The starting design is a 65-residue minibinder directed at an AbiEi antitoxin C-terminal domain-containing protein from Mycobacteriales.

Target sequence: MADEQAWGRLHALAAGQFGLFTAAQARQHGVARYELARRADSGELFRAHHGVYGFTEDSAGMFAFEDWAAQWLALRPEGDVEQRRADPDCVISHDSAAVIRELGTLVARGLFLTSPRRINTRSPRVHAYRRDIGALGSDWDITEGLPVATPGRIIADLARDDLDGSHQGTVIADVLEQGLLTLPEVGARLEPFAGRWGERDGIALAHRLAAAAERPLRLPV

Starting binder sequence: SAKALTELYIKAFAKMYKRYRQVVEAAEGGEDDELSDIEDSYNKFVNFTKRFKKILAEEIKEELQ

Here is the predicted structure of the unmutated complex.
């Protein structure tokens, strides 16, 4: 049985990762699965995801995207969170990244991830794209403790992968309205996809996507 | 402090509410055909608020000591 110091160290670990920890991390600290089950039954812990627990009364758990954070931890149950933040194995992308950044009106039906390696999951609530995550700052950064695609990367990813097109323009409109990128910068991100969408350049594509979302841009083409 | 916890709750609650509202609006517009998404979002609200109440109660107790 784990002693009070082992539980104290696990609590300290959880405080740095959304008030959550994995069963594998607990085992690394000398806390067995049956001890986790007992404390979950008593209400001291809650189950955030398969193999992921939280301390019910930890203020670090006052986090709006706890559900996605739990899934992110579960992808590398033995992983060190600070190392994963510094050199991410995956990045939250597409619809989920837009929701986290409060851009547009997309409904993220699950967790959207980009990773250069295959993510082995059978969950229909995880949407993985096998692709390079890009560079810190230009393609992703740490937002609310999670690696999240930047506004420019979100715009590029949605144009590449979202064939519907009816809502992704709301992301473009919000990015411009909030001054997160200029129209030329949005255009540069869209340029590789303009031809596939039937447009002459990325700025024209930005106008098309925004107009399709009933958010026509007021800026020059 | 109880004030700091309340500020964290308000910020997180507003984001969770926005997620929920967008799910409901998409369903009303005929773009979301999964009632389970609405139910999942609502349950996350309820559970989040229940935990906040417990955390706040403990913080208030500590501050009164």
């Amino acid at each position: 049985m784990a002693d009070e110091q082992a539980w104290g160290r696990l609590h300290a670990l959880a405080a740095g990762q959304f008030g959550l920890f994995t069963a594998a991390q607990a085992r690394q600290h000398g806390v067995a699965r049956y001890e986790l089950a007992r404390r979950a039954d008593s209400g001291e812990l809650f189950r955030a995801h398969h193999g992921v627990y939280g301390f019910t009364e930890d203020s670090a758990g006052m986090f709006a995207f706890e559900d996605w954070a739990a899934q992110w931890l579960a992808l590398r149950p033995e992983g060190d969170v600070e190392q994963r933040r510094a050199d991410p194995d995956c990045v939250i992308s597409h619809d989920s990244a837009a929701v986290i950044r409060e851009l547009g009106t997309l409904v993220a039906r699950g967790l959207f991830l980009t990773s250069p390696r295959r993510i082995n999951t059978r969950s229909p609530r995880v949407h993985a794209y096998r692709r390079d995550i890009g560079a810190l700052g230009s393609d992703w950064d740490i937002t609310e403790g999670l690696p999240v695609a930047t506004p420019g990367r979100i715009i590029a990813d949605l144009a590449r992968d979202d064939l519907d097109g009816s809502h992704q323009g709301t992301v473009i409109a919000d990015v411009l309205e909030q001054g997160l990128l200029t129209l030329p910068e949005v255009g540069a991100r869209l340029e590789p996809f303009a031809g596939r969408w039937g447009e002459r350049d990325g700025i024209a594509l930005a106008h098309r996507l925004a107009a399709a979302a009933e958010r026509p841009l007021r800026l020059p083409v | 402090s109880a004030k700091a916890l309340t500020e964290l709750y308000i910020k997180a609650f507003a984001k969770m509410y926005k997620r929920y509202r967008q799910v409901v609006e998409a369903a009303e517009g005929g773009e979301d055909d999964e009632l389970s998404d609405i139910e999942d979002s609502y349950n996350k609200f309820v559970n989040f608020t229940k935990r906040f109440k417990k955390i706040l109660a403990e913080e208030i107790k500590e501050e009164l000591q």

All structures and binding effects described here are predicted by computation, and none has been measured.

The binder lays two helices across a target surface made largely of loops. On helix 1, Ala12, Lys15 and Met16 gather around target Ala64, while Arg19 rests against target Phe65, Trp68 and Val99. On helix 2, Phe48, Phe52 and Ile55 surround target Met62. Salt bridges join binder Arg19 and Lys44 to target Asp67, binder Arg51 to target Glu66, and binder Asp37 to target Arg109 and Arg125. Each design below is a mutant of the current lead, initially this starting binder, and is compared with it.

## Design 1: Phe52Leu

Phe52Leu, on helix 2, is strongly disfavored by the calculation. The original ring lies against target Met62, and the mutant cannot be placed reliably on the target. Leucine is also hydrophobic, so the site probably needs the size or flat face of the ring.

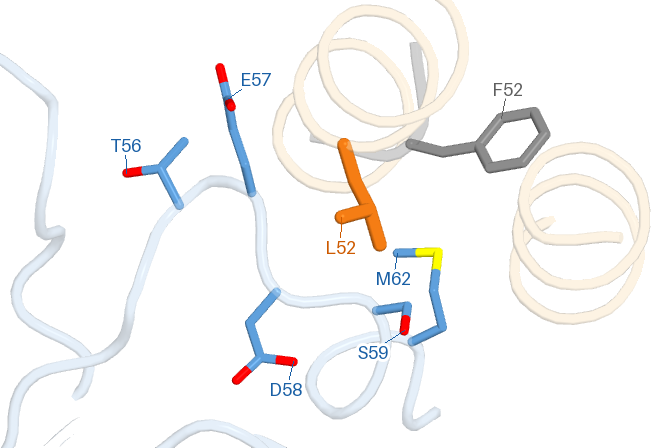
Phe52Leu overlaid on the earlier pose near target Glu57, Ser59 and Met62, with the old side chain gray, the new one orange and target residues blue. Throughout, dashed lines are the polar contacts of just the one model drawn; the text counts only contacts that most of the models share.

## Design 2: Lys44Tyr

The calculation disfavors Lys44Tyr, also on helix 2. Lysine forms a salt bridge with target Asp67, whereas the tyrosine design has no dependable binding arrangement. A rigid, neutral ring may fit poorly beside this acidic residue.

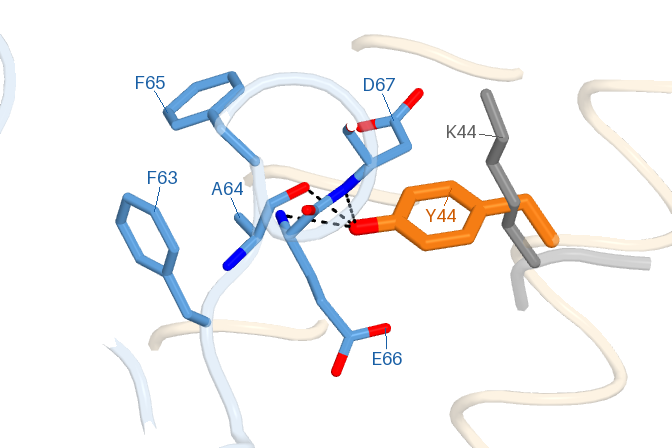
Lys44Tyr with target residues Phe63 through Asp67.

## Design 3: Phe52Thr + Ile55Val

Phe52Thr + Ile55Val is heavily disfavored. Both original helix 2 residues touch target Met62, and Ile55 also meets target Glu57 and Ser59. The mutant's placement is uncertain. The smaller side chains plausibly leave the methionine poorly covered, though their effects cannot be separated.

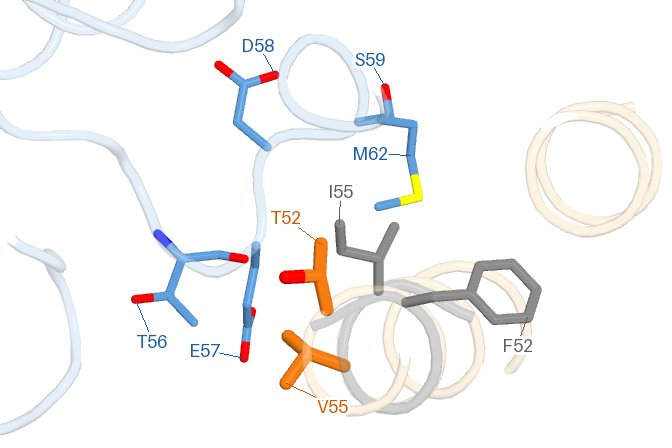
Phe52Thr + Ile55Val overlaid on the earlier pose, with target Glu57, Ser59 and Met62.

## Design 4: Phe48Arg

Phe48Arg is neither favored nor disfavored, and is not kept. This helix 2 position trades packing against target Met62 for a salt bridge to target Glu66 and a hydrogen bond to the backbone of target Phe63. The polar contacts seem to compensate for the lost ring.

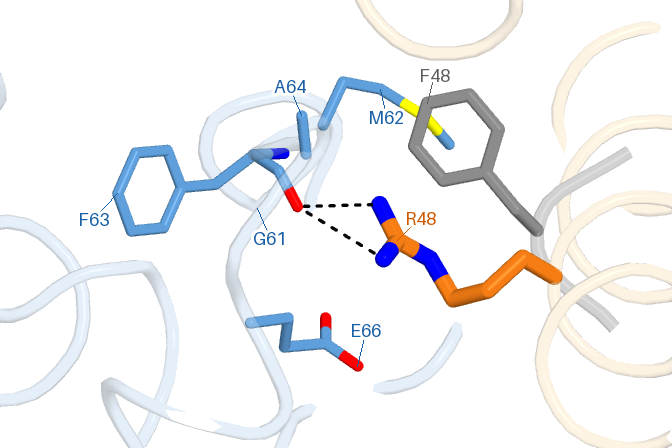
Phe48Arg with target Met62, Phe63 and Glu66.

## Design 5: Lys54Arg

The calculation is indifferent to Lys54Arg, so the current lead stands. On helix 2, lysine only grazes target Thr56, while arginine settles against both Thr56 and Glu57. The added contact brings no evident benefit.

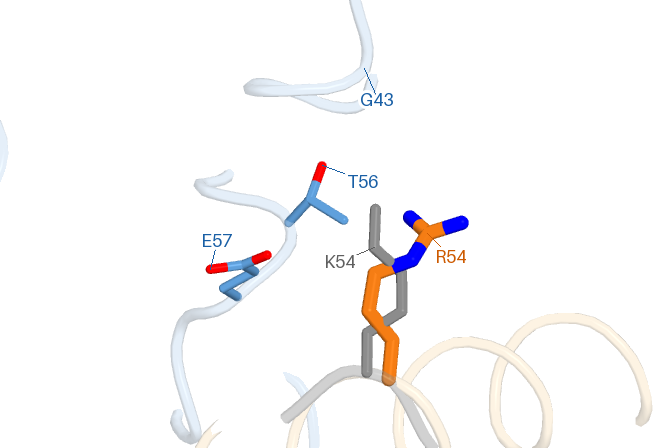
Lys54Arg with target Gly43, Thr56 and Glu57.

## Design 6: Arg51Val + Glu58Asp

Arg51Val + Glu58Asp, both on helix 2, is disfavored by a wide margin. In the current lead, Arg51 lies against target Phe46 and pairs with target Glu66, while Glu58 sits near the similarly charged target Glu57. No reliable complex emerges for the mutant. Losing the arginine's reach and charge is a likely cause, but neither mutation is tested alone.

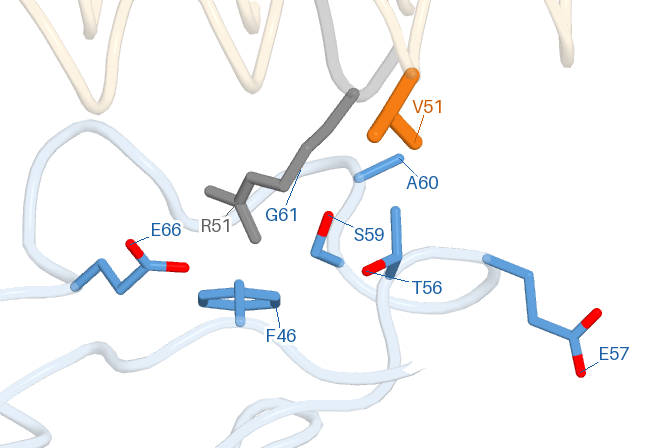
Arg51Val with target Phe46, Thr56 and Glu66.

## Design 7: Ala12Gln

Ala12Gln is favored by the calculation and becomes the current lead. Alanine on helix 1 touches only target Ala64. Glutamine reaches target Met62 and Phe63 and hydrogen bonds to the Ala64 backbone, suggesting that a longer side chain with a polar tip suits this loop. Binder Arg51 also gains a hydrogen bond to the backbone of target Thr56.

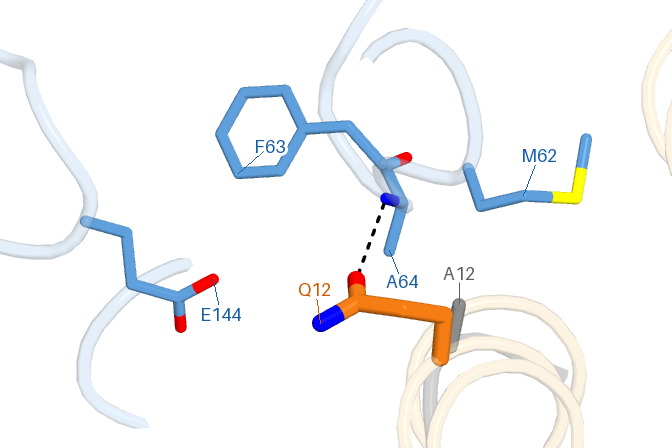
Ala12Gln with target Met62, Phe63, Ala64 and Glu144.

## Design 8: Phe48Asn + Arg51Glu

The calculation disfavors Phe48Asn + Arg51Glu. The binder shifts, and Asn48 on helix 2 meets target Gly61 where phenylalanine met Met62. Glu51 keeps none of the arginine's contacts with target Phe46, Thr56 and Glu66. Reversing the charge near that glutamate may be costly, although the asparagine could contribute too.

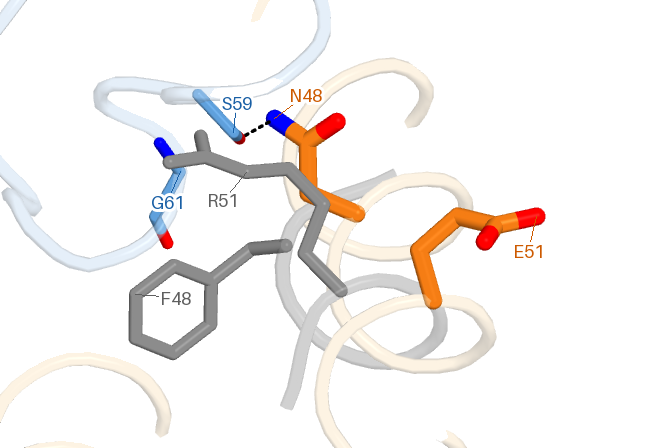
Phe48Asn + Arg51Glu with target Ser59 and Gly61, the earlier binder overlaid on the new pose.

## Design 9: Asp37Phe

Asp37Phe is favored and joins Ala12Gln in the current lead. This helix 2 position gives up salt bridges to target Arg109 and Arg125 and instead lies against target Val107 and Arg109. Binder Glu31 and Asp33 take over the pairing with Arg109. The gain may come from covering nonpolar surface while neighboring residues satisfy the charge.

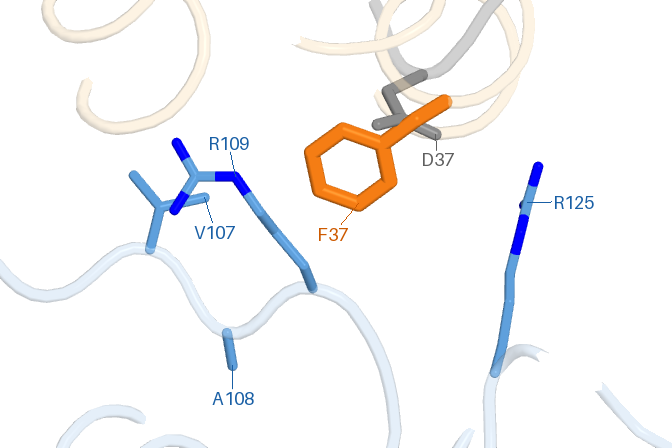
Asp37Phe with target Val107, Arg109 and Arg125.

## Design 10: Val23Tyr + Lys44Arg

The calculation favors Val23Tyr + Lys44Arg, and both mutations are carried forward. On helix 1, valine hardly reaches target Val107, whereas tyrosine rests against it and hydrogen bonds to the backbone of target Ala108. On helix 2, Arg44 preserves the salt bridge to target Asp67. Binder Arg19 and Gln22 lose hydrogen bonds to the target backbone. The new tyrosine contacts offer a plausible explanation, but the result belongs to the pair.

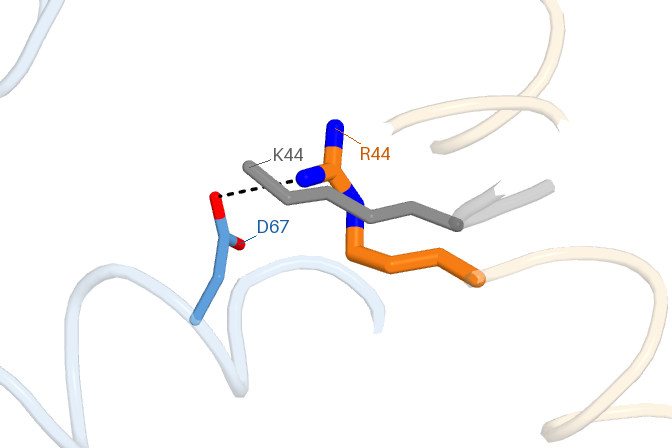
Lys44Arg with target Asp67.

## Design 11: Glu58Lys

Glu58Lys makes no appreciable difference to the calculation and is set aside. It removes a helix 2 negative charge near target Glu57, but the lysine only brushes that residue. Charge here appears to matter little.

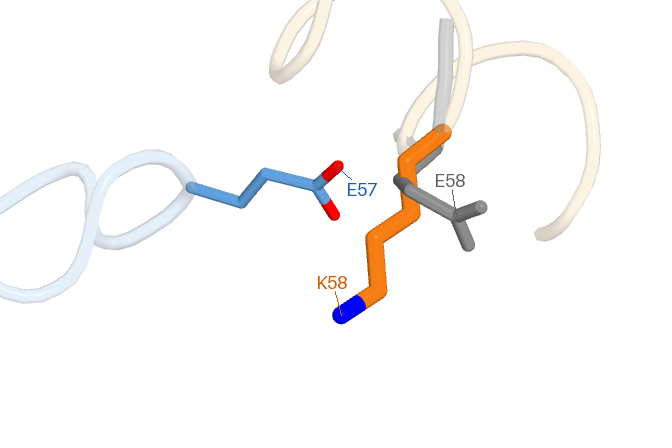
Glu58Lys with target Glu57.

## Design 12: Glu34Lys

With Glu34Lys, the design comes out level with the current lead, which is retained. The glutamate, in the binder's connecting loop, forms a salt bridge with target Arg109, and lysine makes no lasting contact. Binder Arg19 regains its contacts with target Ala64 and Phe65, which may offset the loss.

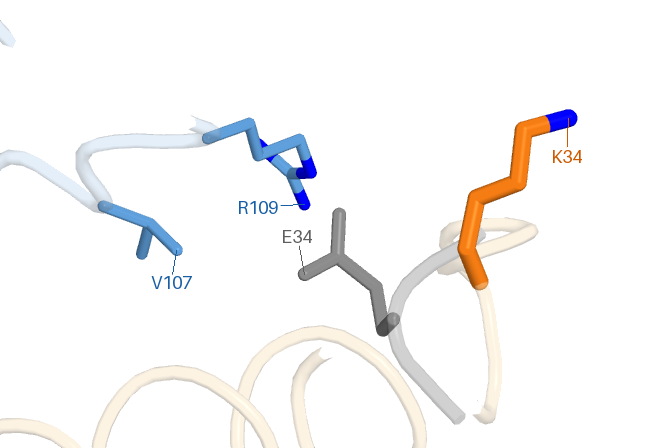
Glu34Lys with target Val107 and Arg109.

## Design 13: Arg19Trp

Arg19Trp is neutral in the calculation and is not adopted. Tryptophan on helix 1 keeps the packing against target Trp68 and Val99 and adds Phe65. The salt bridges from binder positions 19 and 44 to target Asp67 both disappear, so aromatic packing can apparently stand in for charge pairing here.

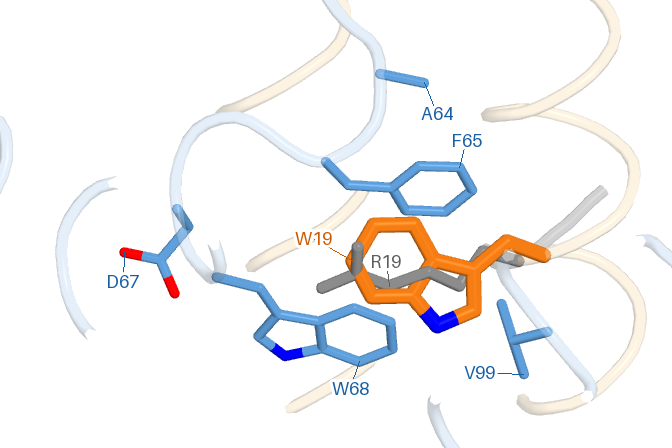
Arg19Trp with target Phe65, Asp67, Trp68 and Val99.

## Design 14: Phe37Ile

The calculation shows no preference for or against Phe37Ile, and phenylalanine stays. Either helix 2 side chain lies against target Arg109 and Arg125 in this background. The earlier gain over aspartate therefore seems to reflect hydrophobic bulk more than aromatic character.

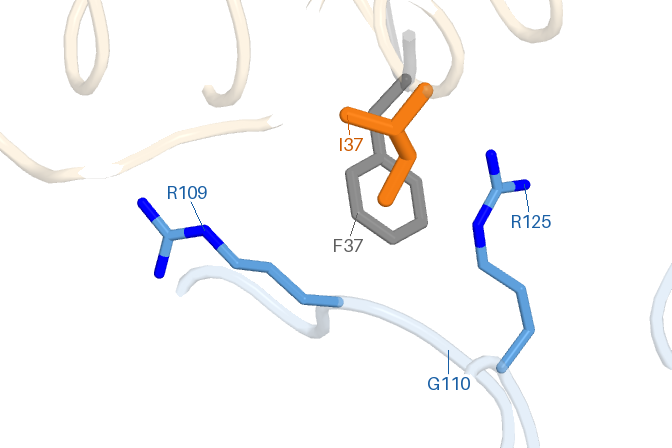
Phe37Ile with target Arg109, Gly110 and Arg125.

## Design 15: Asp33Ile + Phe45Met

Asp33Ile + Phe45Met is favored, giving a new current lead. In the binder loop, Asp33 has no persistent target contact by this stage, and isoleucine only skims target Val107 and Arg109. Position 45 on helix 2 has no stable contact before or after. Elsewhere, binder Arg19 recovers its contacts with target Ala64 and Phe65, and binder Glu31 hydrogen bonds to target His167, while some other packing is lost. The mutated residues' own contacts do not explain the gain.

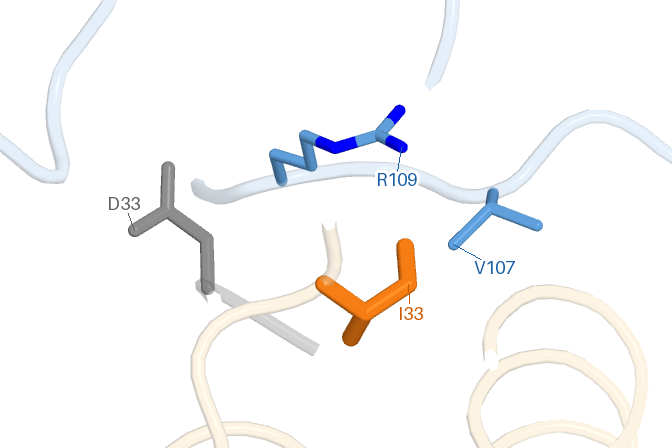
Asp33Ile with target Val107 and Arg109, the earlier binder overlaid on the new pose.

## Design 16: Leu8Asn + Gln22Arg

Leu8Asn + Gln22Arg, both on helix 1, leaves the prediction essentially unchanged and is not kept. Position 8 exchanges packing against target Met62 for a hydrogen bond to its backbone, and Arg22 makes firmer contact with target Thr105. Losses elsewhere, including binder loop hydrogen bonds to target His167 and Arg109, may cancel any benefit.

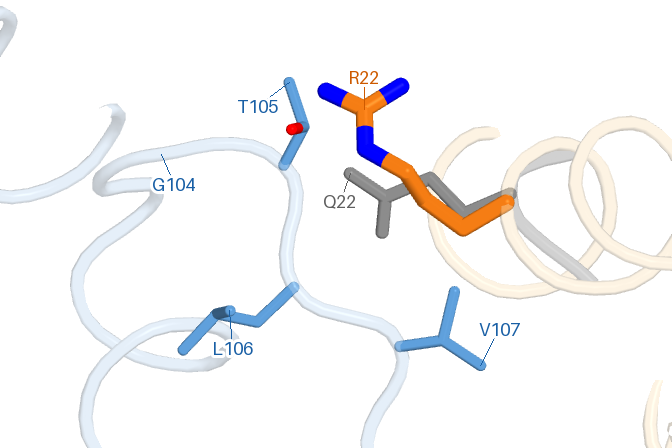
Gln22Arg with target residues Gly104 through Val107.

## Design 17: Ile33Lys + Phe52Met

The calculation strongly disfavors Ile33Lys + Phe52Met. The binder adopts a different pose in which neither new residue holds a target contact. Removing the helix 2 ring from target Met62 fits the earlier results at position 52, though a loop lysine might also be repelled by target Arg109, which the isoleucine lightly touched.

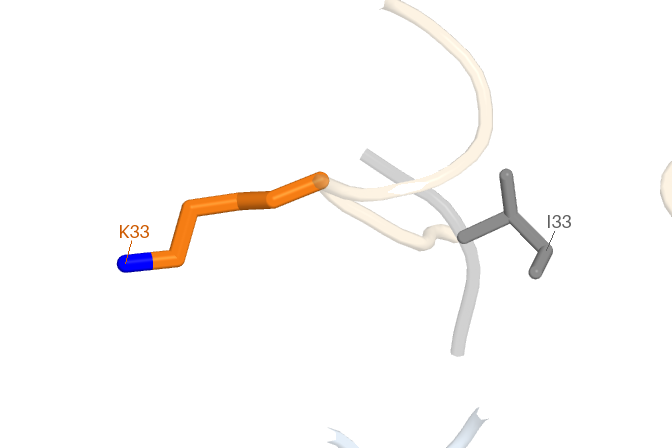
Ile33Lys, with the earlier binder overlaid on the new pose.

## The final design and the target's preferences

The best design overall is design 15, which the calculation strongly favors over the start. It carries Ala12Gln + Val23Tyr + Asp33Ile + Asp37Phe + Lys44Arg + Phe45Met, and its interface is predicted with confidence.

Final binder sequence: SAKALTELYIKQFAKMYKRYRQYVEAAEGGEDIELSFIEDSYNRMVNFTKRFKKILAEEIKEELQ

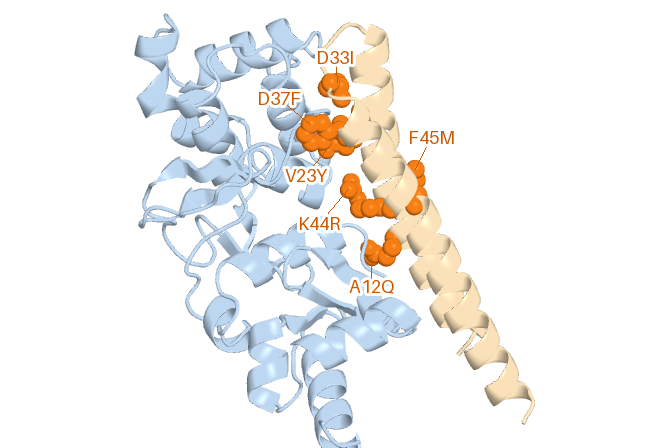
The whole final complex, with the target pale blue, the binder pale orange and side chains that differ from the start as orange spheres.

The predictions favor a binder that covers target Met62 with hydrophobic side chains, here Leu8, Phe48, Phe52 and Ile55. Phe52 is the clearest requirement, since even leucine cannot replace it, while position 48 also accepts arginine. Glutamine is preferred to alanine at position 12, where it reaches the backbone of the same target loop. Arg51 appears worth keeping against target Phe46 and Glu66, although it is only ever changed alongside another residue.

Near target Val107, Arg109 and Arg125, the predictions favor a bulky hydrophobic residue at binder position 37, with acidic neighbors available to pair with the arginines. Binder Tyr23 with Arg44, and Ile33 with Met45, are favored as pairs. Position 19 accepts arginine or tryptophan against target Trp68 and Val99, and charge reversal at binder position 34 or 58 has little predicted effect. The changes to avoid, on these predictions, are a nonaromatic residue at position 52, tyrosine at position 44, and combinations that remove Arg51.